# Sequence Changes in an Antibody Fv Directed at a uL30-like Protein

The starting design is an antibody Fv modelled against a largely helical surface of its target, the large ribosomal subunit protein uL30-like ferredoxin-like fold domain-containing protein from Boreoeutheria. All structures and outcomes here are computed predictions, untested by experiment.

Target sequence: MSPERLSQSVPDKHSLAFVIRMEKIEGVSLLVKSTIMKLGLKKLFSGVFVKVTPQSMRMLRTVEPYVTCGFPNLKSVRELILKRGQAKINNKTVPLTDNTVIEEHLGQFGVICLEDLIHEIAFPGKHFQQISSFLCPFHLSVARHATKNRVGFLKGMGSPGCRGDRINQLIRQLN

Starting design: VH: QITLKESGPTLVKPTQTLTLTCTFSGFSFSTDEVSMSWIRQPPGKALEWLASILYDDEEIYNPSLKSRLTVTKDTSKNQVVLTMTNMDPVDTATYYCARLDVDHEIYWGQGTLVTVSS VL: DIQMTQSPSSLSTSVGDRVTITCRASQDIRRFLAWYQQKPGKAPKLLIYDATSLQSGVASRFSGSGSGTDFTFTISSLQPEDVATYFCQQDRTGRWTFGQGTKLEIK

A model of the two together, with the target as the first chain:
Amino acid sequence: MSPERLSQSVPDKHSLAFVIRMEKIEGVSLLVKSTIMKLGLKKLFSGVFVKVTPQSMRMLRTVEPYVTCGFPNLKSVRELILKRGQAKINNKTVPLTDNTVIEEHLGQFGVICLEDLIHEIAFPGKHFQQISSFLCPFHLSVARHATKNRVGFLKGMGSPGCRGDRINQLIRQLN
Amino acid sequence: QITLKESGPTLVKPTQTLTLTCTFSGFSFSTDEVSMSWIRQPPGKALEWLASILYDDEEIYNPSLKSRLTVTKDTSKNQVVLTMTNMDPVDTATYYCARLDVDHEIYWGQGTLVTVSS
Amino acid sequence: DIQMTQSPSSLSTSVGDRVTITCRASQDIRRFLAWYQQKPGKAPKLLIYDATSLQSGVASRFSGSGSGTDFTFTISSLQPEDVATYFCQQDRTGRWTFGQGTKLEIK
Repeated sequence: MSPERLSQSVPDKHSLAFVIRMEKIEGVSLLVKSTIMKLGLKKLFSGVFVKVTPQSMRMLRTVEPYVTCGFPNLKSVRELILKRGQAKINNKTVPLTDNTVIEEHLGQFGVICLEDLIHEIAFPGKHFQQISSFLCPFHLSVARHATKNRVGFLKGMGSPGCRGDRINQLIRQLN
Repeated sequence: QITLKESGPTLVKPTQTLTLTCTFSGFSFSTDEVSMSWIRQPPGKALEWLASILYDDEEIYNPSLKSRLTVTKDTSKNQVVLTMTNMDPVDTATYYCARLDVDHEIYWGQGTLVTVSS
Repeated sequence: DIQMTQSPSSLSTSVGDRVTITCRASQDIRRFLAWYQQKPGKAPKLLIYDATSLQSGVASRFSGSGSGTDFTFTISSLQPEDVATYFCQQDRTGRWTFGQGTKLEIK
């Protein structure tokens, strides 16, 4: 199954994308490298939530050979945040275990607990950028030794490009 | 509105060090996460890329000129600085700075002609 | 180091004519190719990026095609304001190289 190529227009039915870096970026074009870094994908197999806009879709098309992306459902968003959610506070990584920390940093946006955060990511609103920037990129679990009996499976699942709603299967397997 | 302006000497003697400054407005290193490049064009000749500096401070240099080039940034002044040592008459060119946006938008400065002669 | 060879070096044709300019890369650059227009005394203006994509605000008579090593730039119907030098630029590795240019004139 070949990944679907991203269009230049904003998709009509989806407001949230999840983007996973799948390839090394050493010796690539300046635009690709800058775009990967602007998305926050500094490490291989990291993932980020992206609000679907004309600009973000152009960015994803630019980096298409180096990432896989798709449209996560609420279950995937919740499971990622619950299992791997970490906050970026003063350039340090802090686990999302204390609602008072969430309220301290995001309370001005109406986010006072972890479920509020999950909701605001799953259904992007006007404060999505501020709320999503509170989250660190997700570091997904792709250990070659731990997955060697699934090598052929991961090769097909890890292909660059957009896979639409099938990203949820990949998230479940890499989370 | 995004603007870029190159500044520095227009006349340099052989062996001297050239320092060029690109001053920009309408964006910020800390919020816009931009990359900046230096390119030159000798009169009547093709463009030649010199160096780039990324928002995360990675520096990339033209391999044929790497020993002579240094690119730095000063985020407090919204400036990117190119230093090129041991100038020679063949380095006479119009020097441009450019800002590359992730939306395939590129903003060029006007360019500044640098003449290298005695 | 990736070299860009552009042809022709100059071209003189009539308003309304189709113009074709080619670039060849010394190695596979996939689609990491841009086409620029430069008028005397001005900075280059980006017309085509990713080999085939038209930059915002650029007239639809401009187009690009190709991938790998062989690329073509086309003006479907030449207009008087298109008198300029046109050149390609590759960004496969983040180390830009440029074609030597094609000077376009009207008869």

Numbering runs sequentially along each chain, without an antibody scheme, and binder residues are marked VH or VL.

Target Leu30 lies against VH Leu54, VH Leu100 and VL Trp96, while target Leu31 meets VH Leu100 and VH His104. The light chain's third hypervariable loop, CDR-L3, hydrogen bonds to the target backbone from Val28 to Leu30, and VH Glu58 forms a salt bridge with target Lys33. Each design is compared with its parent sequence, the best obtained up to that point.

## 1. VH S52M

With VH S52M, in CDR-H2, the design is predicted to bind more weakly. The serine only grazes target Leu30, and the methionine variant has no reliable placement on the target, so contacts cannot explain the loss. The parent sequence stands.

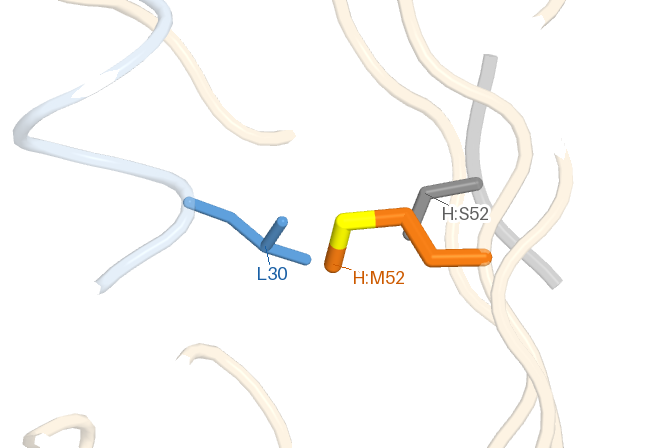
VH S52M beside target Leu30, with the old side chain in gray, the new one in orange and the target in blue. Throughout, dashed lines are the polar contacts of just the one model drawn; a bond that most other predictions lack is treated as absent in the text.

## 2. VH M36L and VL R92K

Together, VH M36L and VL R92K are expected to enhance affinity. Neither side chain at VH position 36 steadily touches the target, and VL Lys92 keeps the arginine's backbone hydrogen bond to target Ser29. Elsewhere, VH Glu33 gains a backbone hydrogen bond to target Ser34 and contact with target Met37, while VH Asp103 loses its hydrogen bond to target Gln55. The benefit may be indirect and cannot be assigned to either change. Both are carried forward.

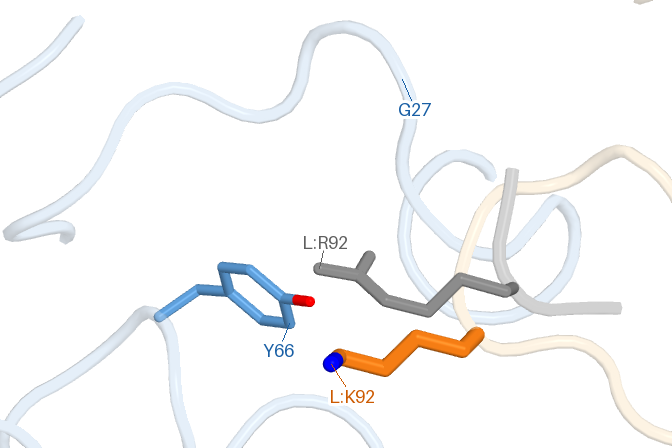
VL R92K with target Gly27 and Tyr66.

## 3. VH L54Q and VH H104L

Predicted binding is greatly reduced by VH L54Q with VH H104L. In the parent sequence, VH Leu54 rests against target Leu30 and Lys33, and VH His104 against target Leu31. The model finds no dependable arrangement for the variant. A polar glutamine may suit the hydrophobic contact poorly, but either change could be responsible, and neither is kept.

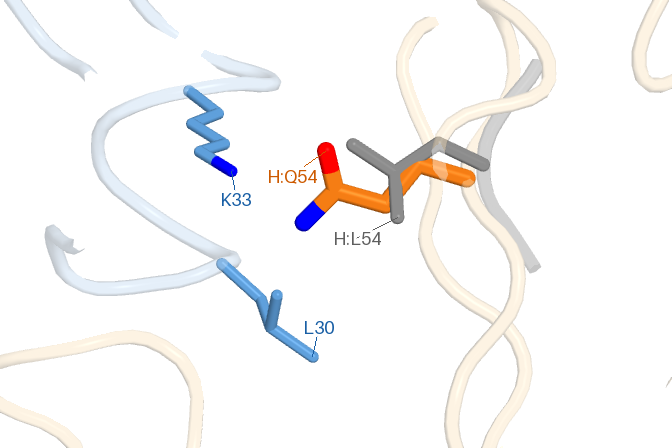
VH L54Q, overlaid on the parent pose, with target Leu30 and Lys33.

## 4. VH H104L and VL T93S

Pairing VH H104L with VL T93S makes the design far less likely to bind, by the model. VL Thr93 only brushes target Gly27, Val28 and Ser29, and the variant again lacks a credible pose. Suspicion falls on the shared VH H104L, since leucine may not replace the flat, polar histidine ring beside target Leu31, although that change is not isolated. The pair is discarded.

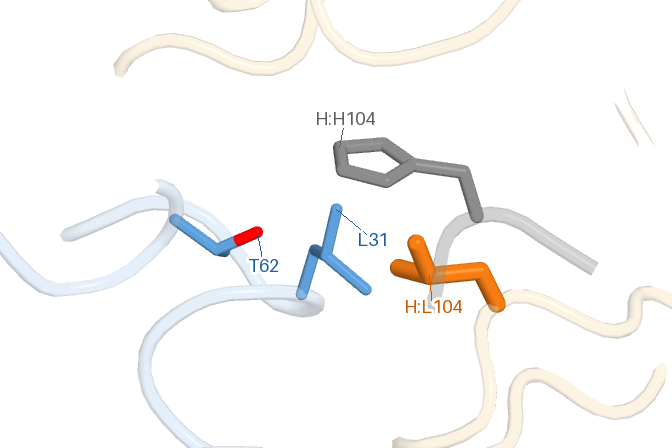
VH H104L with target Leu31 and Thr62.

## 5. VH S37L and VL D91L

The combination of VH S37L and VL D91L is expected to hurt severely. VH Ser37 scarcely reaches target Leu30, whereas VL Asp91 hydrogen bonds to target Ser29 and the backbone of target Leu30. The variant cannot be placed with confidence. A leucine side chain cannot form hydrogen bonds, and added bulk at VH position 37 may also crowd the site. Neither change is retained.

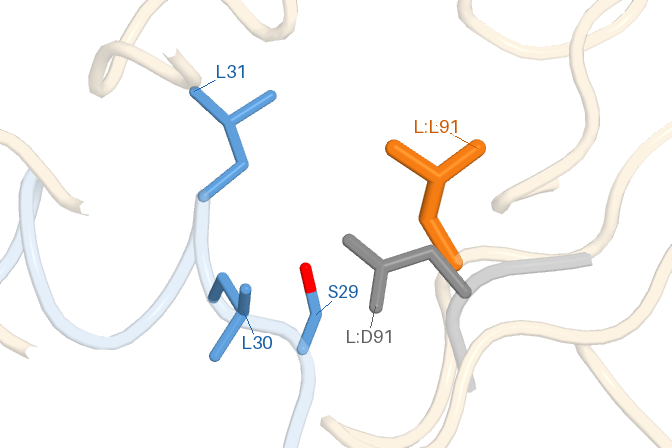
VL D91L, overlaid on the parent pose, with target Ser29, Leu30 and Leu31.

## 6. VL R30H

The design carrying VL R30H, in CDR-L1, is predicted to bind more tightly. Histidine lies against target Pro65 just as arginine does, so the local contact offers little explanation. Further away, VH Tyr55 gains a hydrogen bond to the backbone of target Lys33 and contact with target Ser34. VH Asp103 recovers its bond to target Gln55, while VH Leu100 loses contact with target Leu30. This design becomes the parent sequence.

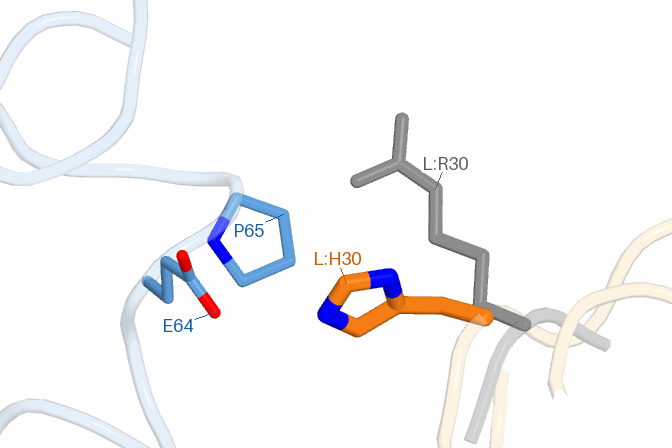
VL R30H with target Glu64 and Pro65.

## 7. VH S35K

VH S35K, in CDR-H1, is expected to reduce affinity sharply. Where serine hardly meets target Leu30, lysine presses against it, and the Fv shifts. VH Asp56 gains a salt bridge to target Lys33, but VH Tyr55 loses its bond to that residue's backbone, and VH Glu33 loses contact with target Lys38. A long, charged side chain probably fits poorly beside this leucine. The serine stays.

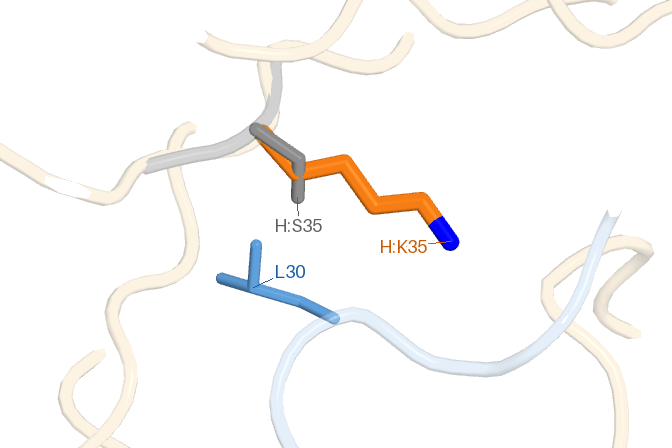
VH S35K with target Leu30, the parent binder overlaid on the new pose.

## 8. VH D101S and VL H30Y

Predicted binding is improved when VH D101S accompanies VL H30Y. VH position 101 remains marginal to target Leu31. VL Tyr30 preserves the contact with target Pro65 and adds a hydrogen bond to target Glu64, as suits a longer ring tipped with a hydroxyl. Meanwhile, VH Asp103 loses its hydrogen bond to target Gln55, and VL Phe32 its contact with target Tyr66. The new tyrosine is a plausible but unproven source of the gain. Both changes enter the parent sequence.

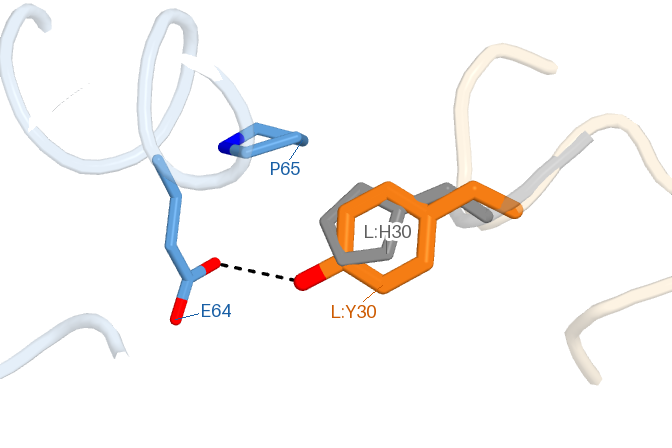
VL H30Y with target Glu64 and Pro65.

## 9. VH S35Q and VH E58P

With VH S35Q and VH E58P, the design is predicted to bind far more weakly. Unlike the serine, glutamine fully engages target Leu30 and hydrogen bonds to its backbone, but proline removes the salt bridge to target Lys33. The Fv moves, and VH Glu33 loses contacts with target Ser34 and Met37. Both the added bulk and the missing charge may contribute, and neither change is kept.

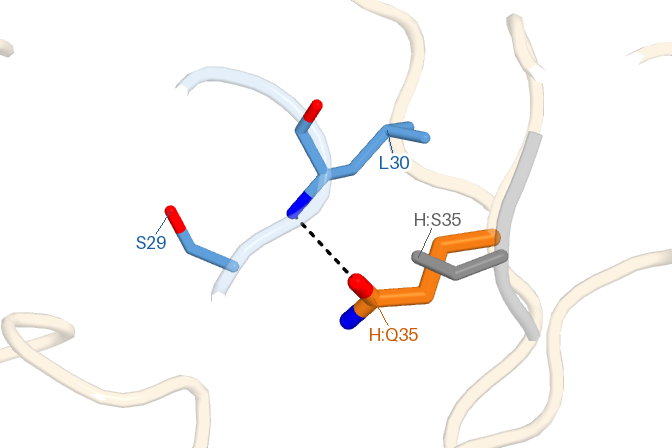
VH S35Q with target Ser29 and Leu30, the parent binder overlaid on the new pose.

## 10. VL Y49F and VL T93S

VL Y49F and VL T93S leave predicted binding essentially unchanged. Before and after, framework position VL 49 only skims target Arg58, as VL 93 does target Gly27 to Ser29. New contacts from VH His104 and VL Asp50 to target Thr62 bring no evident advantage, so the parent sequence stands. Tolerance of VL T93S here further implicates VH H104L in design 4.

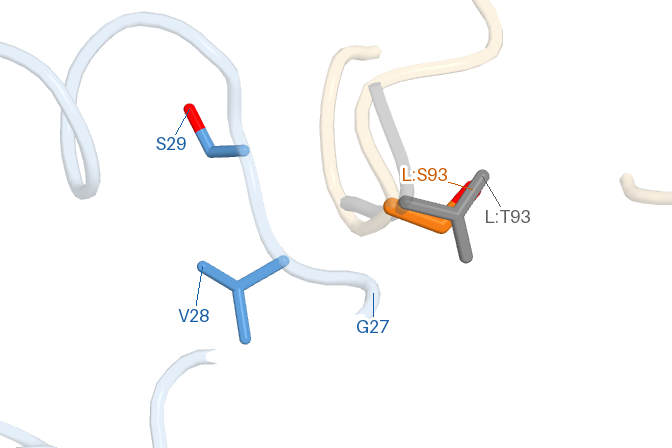
VL T93S with target Gly27, Val28 and Ser29.

## 11. VH S101D and VH D103G

In CDR-H3, VH S101D with VH D103G is expected to hurt greatly. The restored VH Asp101, like the serine, has minimal contact with target Leu31. Glycine at VH position 103 gives up both the packing against target Gln55 and a salt bridge to target Arg58. Losing that charge pair is the likelier cause, though the changes are not separated. Both are dropped.

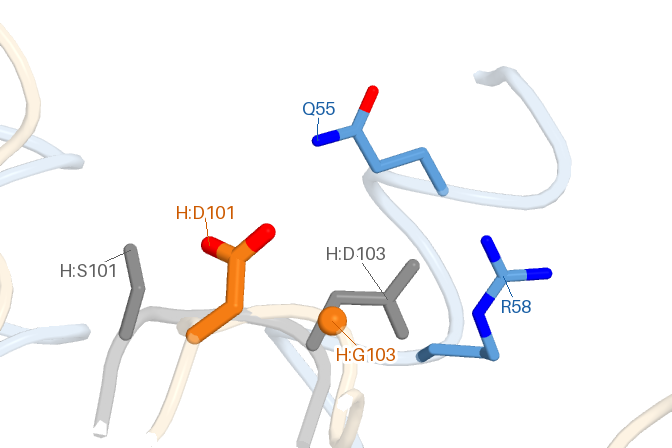
VH D103G and VH S101D with target Gln55 and Arg58.

## 12. VH E58R

After VH E58R, the design is much less likely to bind, by the model. Arginine hydrogen bonds to the backbone of target Val28, but puts a positive charge beside target Lys33 in place of the salt bridge. The Fv is displaced, and VH Glu33 loses contacts with target Ser34 and Met37. Together with design 9, this suggests that the acidic side chain matters. The glutamate is retained.

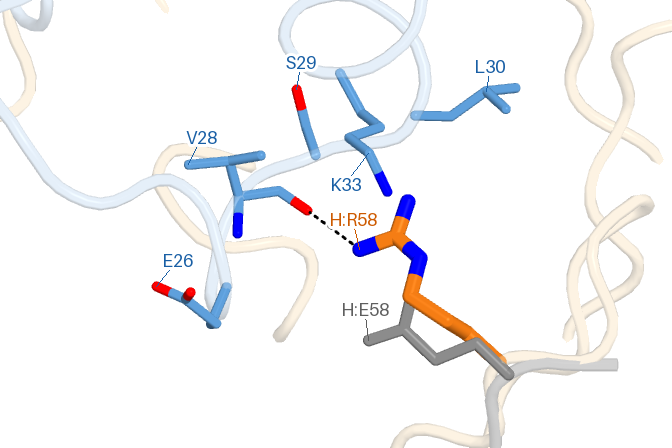
VH E58R with target residues including Val28 and Lys33, the parent binder overlaid on the new pose.

## 13. VH S52M

When VH S52M is made in the current parent sequence, predicted binding is about the same. The serine's faint contact with target Leu30 disappears and the pose shifts. VH Ser35 and VH Tyr55 now lie against that leucine, while VH Glu33 loses packing against target Ser34 and Met37. These differences may offset one another, and the contrast with design 1 suggests that the surrounding sequence matters. The change is not adopted.

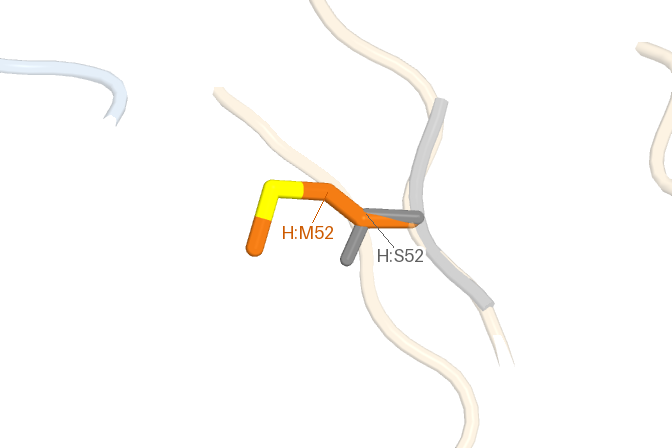
VH S52M, with the parent binder overlaid on the new pose and no target residue near enough to draw.

## 14. VL T93P

VL T93P is expected to reduce affinity drastically. The threonine makes only glancing contact with target Gly27 to Ser29, yet the proline variant has no trustworthy pose. Proline's rigid ring may distort CDR-L3, where the flanking VL Lys92 and VL Gly94 bond backbone to backbone with target Ser29 and Val28. The threonine stays.

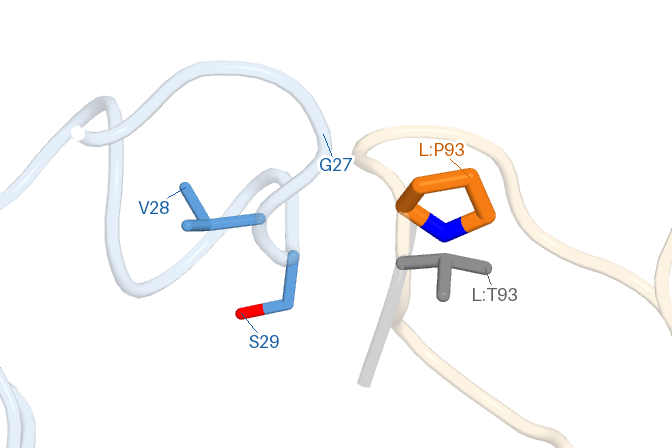
VL T93P with target Gly27, Val28 and Ser29.

## The resulting design and what the predictions favor

Design 8 is the best overall and is predicted to bind far more tightly than the starting design, with a confidently modelled interface. Relative to the start, it carries VH M36L, VH D101S, VL R30Y and VL R92K.

Final sequence: VH: QITLKESGPTLVKPTQTLTLTCTFSGFSFSTDEVSLSWIRQPPGKALEWLASILYDDEEIYNPSLKSRLTVTKDTSKNQVVLTMTNMDPVDTATYYCARLSVDHEIYWGQGTLVTVSS VL: DIQMTQSPSSLSTSVGDRVTITCRASQDIYRFLAWYQQKPGKAPKLLIYDATSLQSGVASRFSGSGSGTDFTFTISSLQPEDVATYFCQQDKTGRWTFGQGTKLEIK

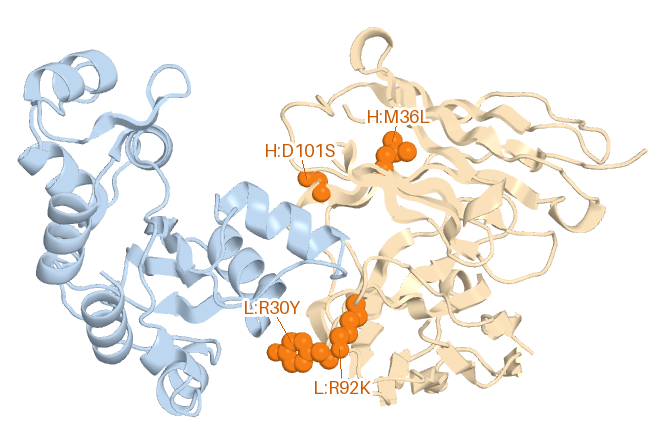
The whole final complex, with the target in pale blue, the binder in pale orange and side chains that differ from the start as orange spheres.

The predictions favor hydrophobic or ring-shaped side chains around target Leu30 and Leu31, supplied by VH Leu54, VH Leu100, VH His104 and VL Trp96. VH Glu33, VH Tyr55 and VH Val102 cover the same helix further along. Acidic side chains suit VH positions 58 and 103, opposite target Lys33 and Arg58. The target segment from Val28 to Leu30 is held by hydrogen bonds from VL Asp91 and the CDR-L3 backbone. Near target Glu64 and Pro65, the favored arrangement is a hydrogen-bonding aromatic at VL position 30, alongside the salt bridge from VL Arg31 and the ring of VL Phe32.

The predictions argue against long side chains at VH position 35, a positive charge at VH position 58 and proline at VL position 93. On the less direct evidence of paired changes, they also disfavor VH L54Q, VH D103G, VH H104L, VH S37L and VL D91L.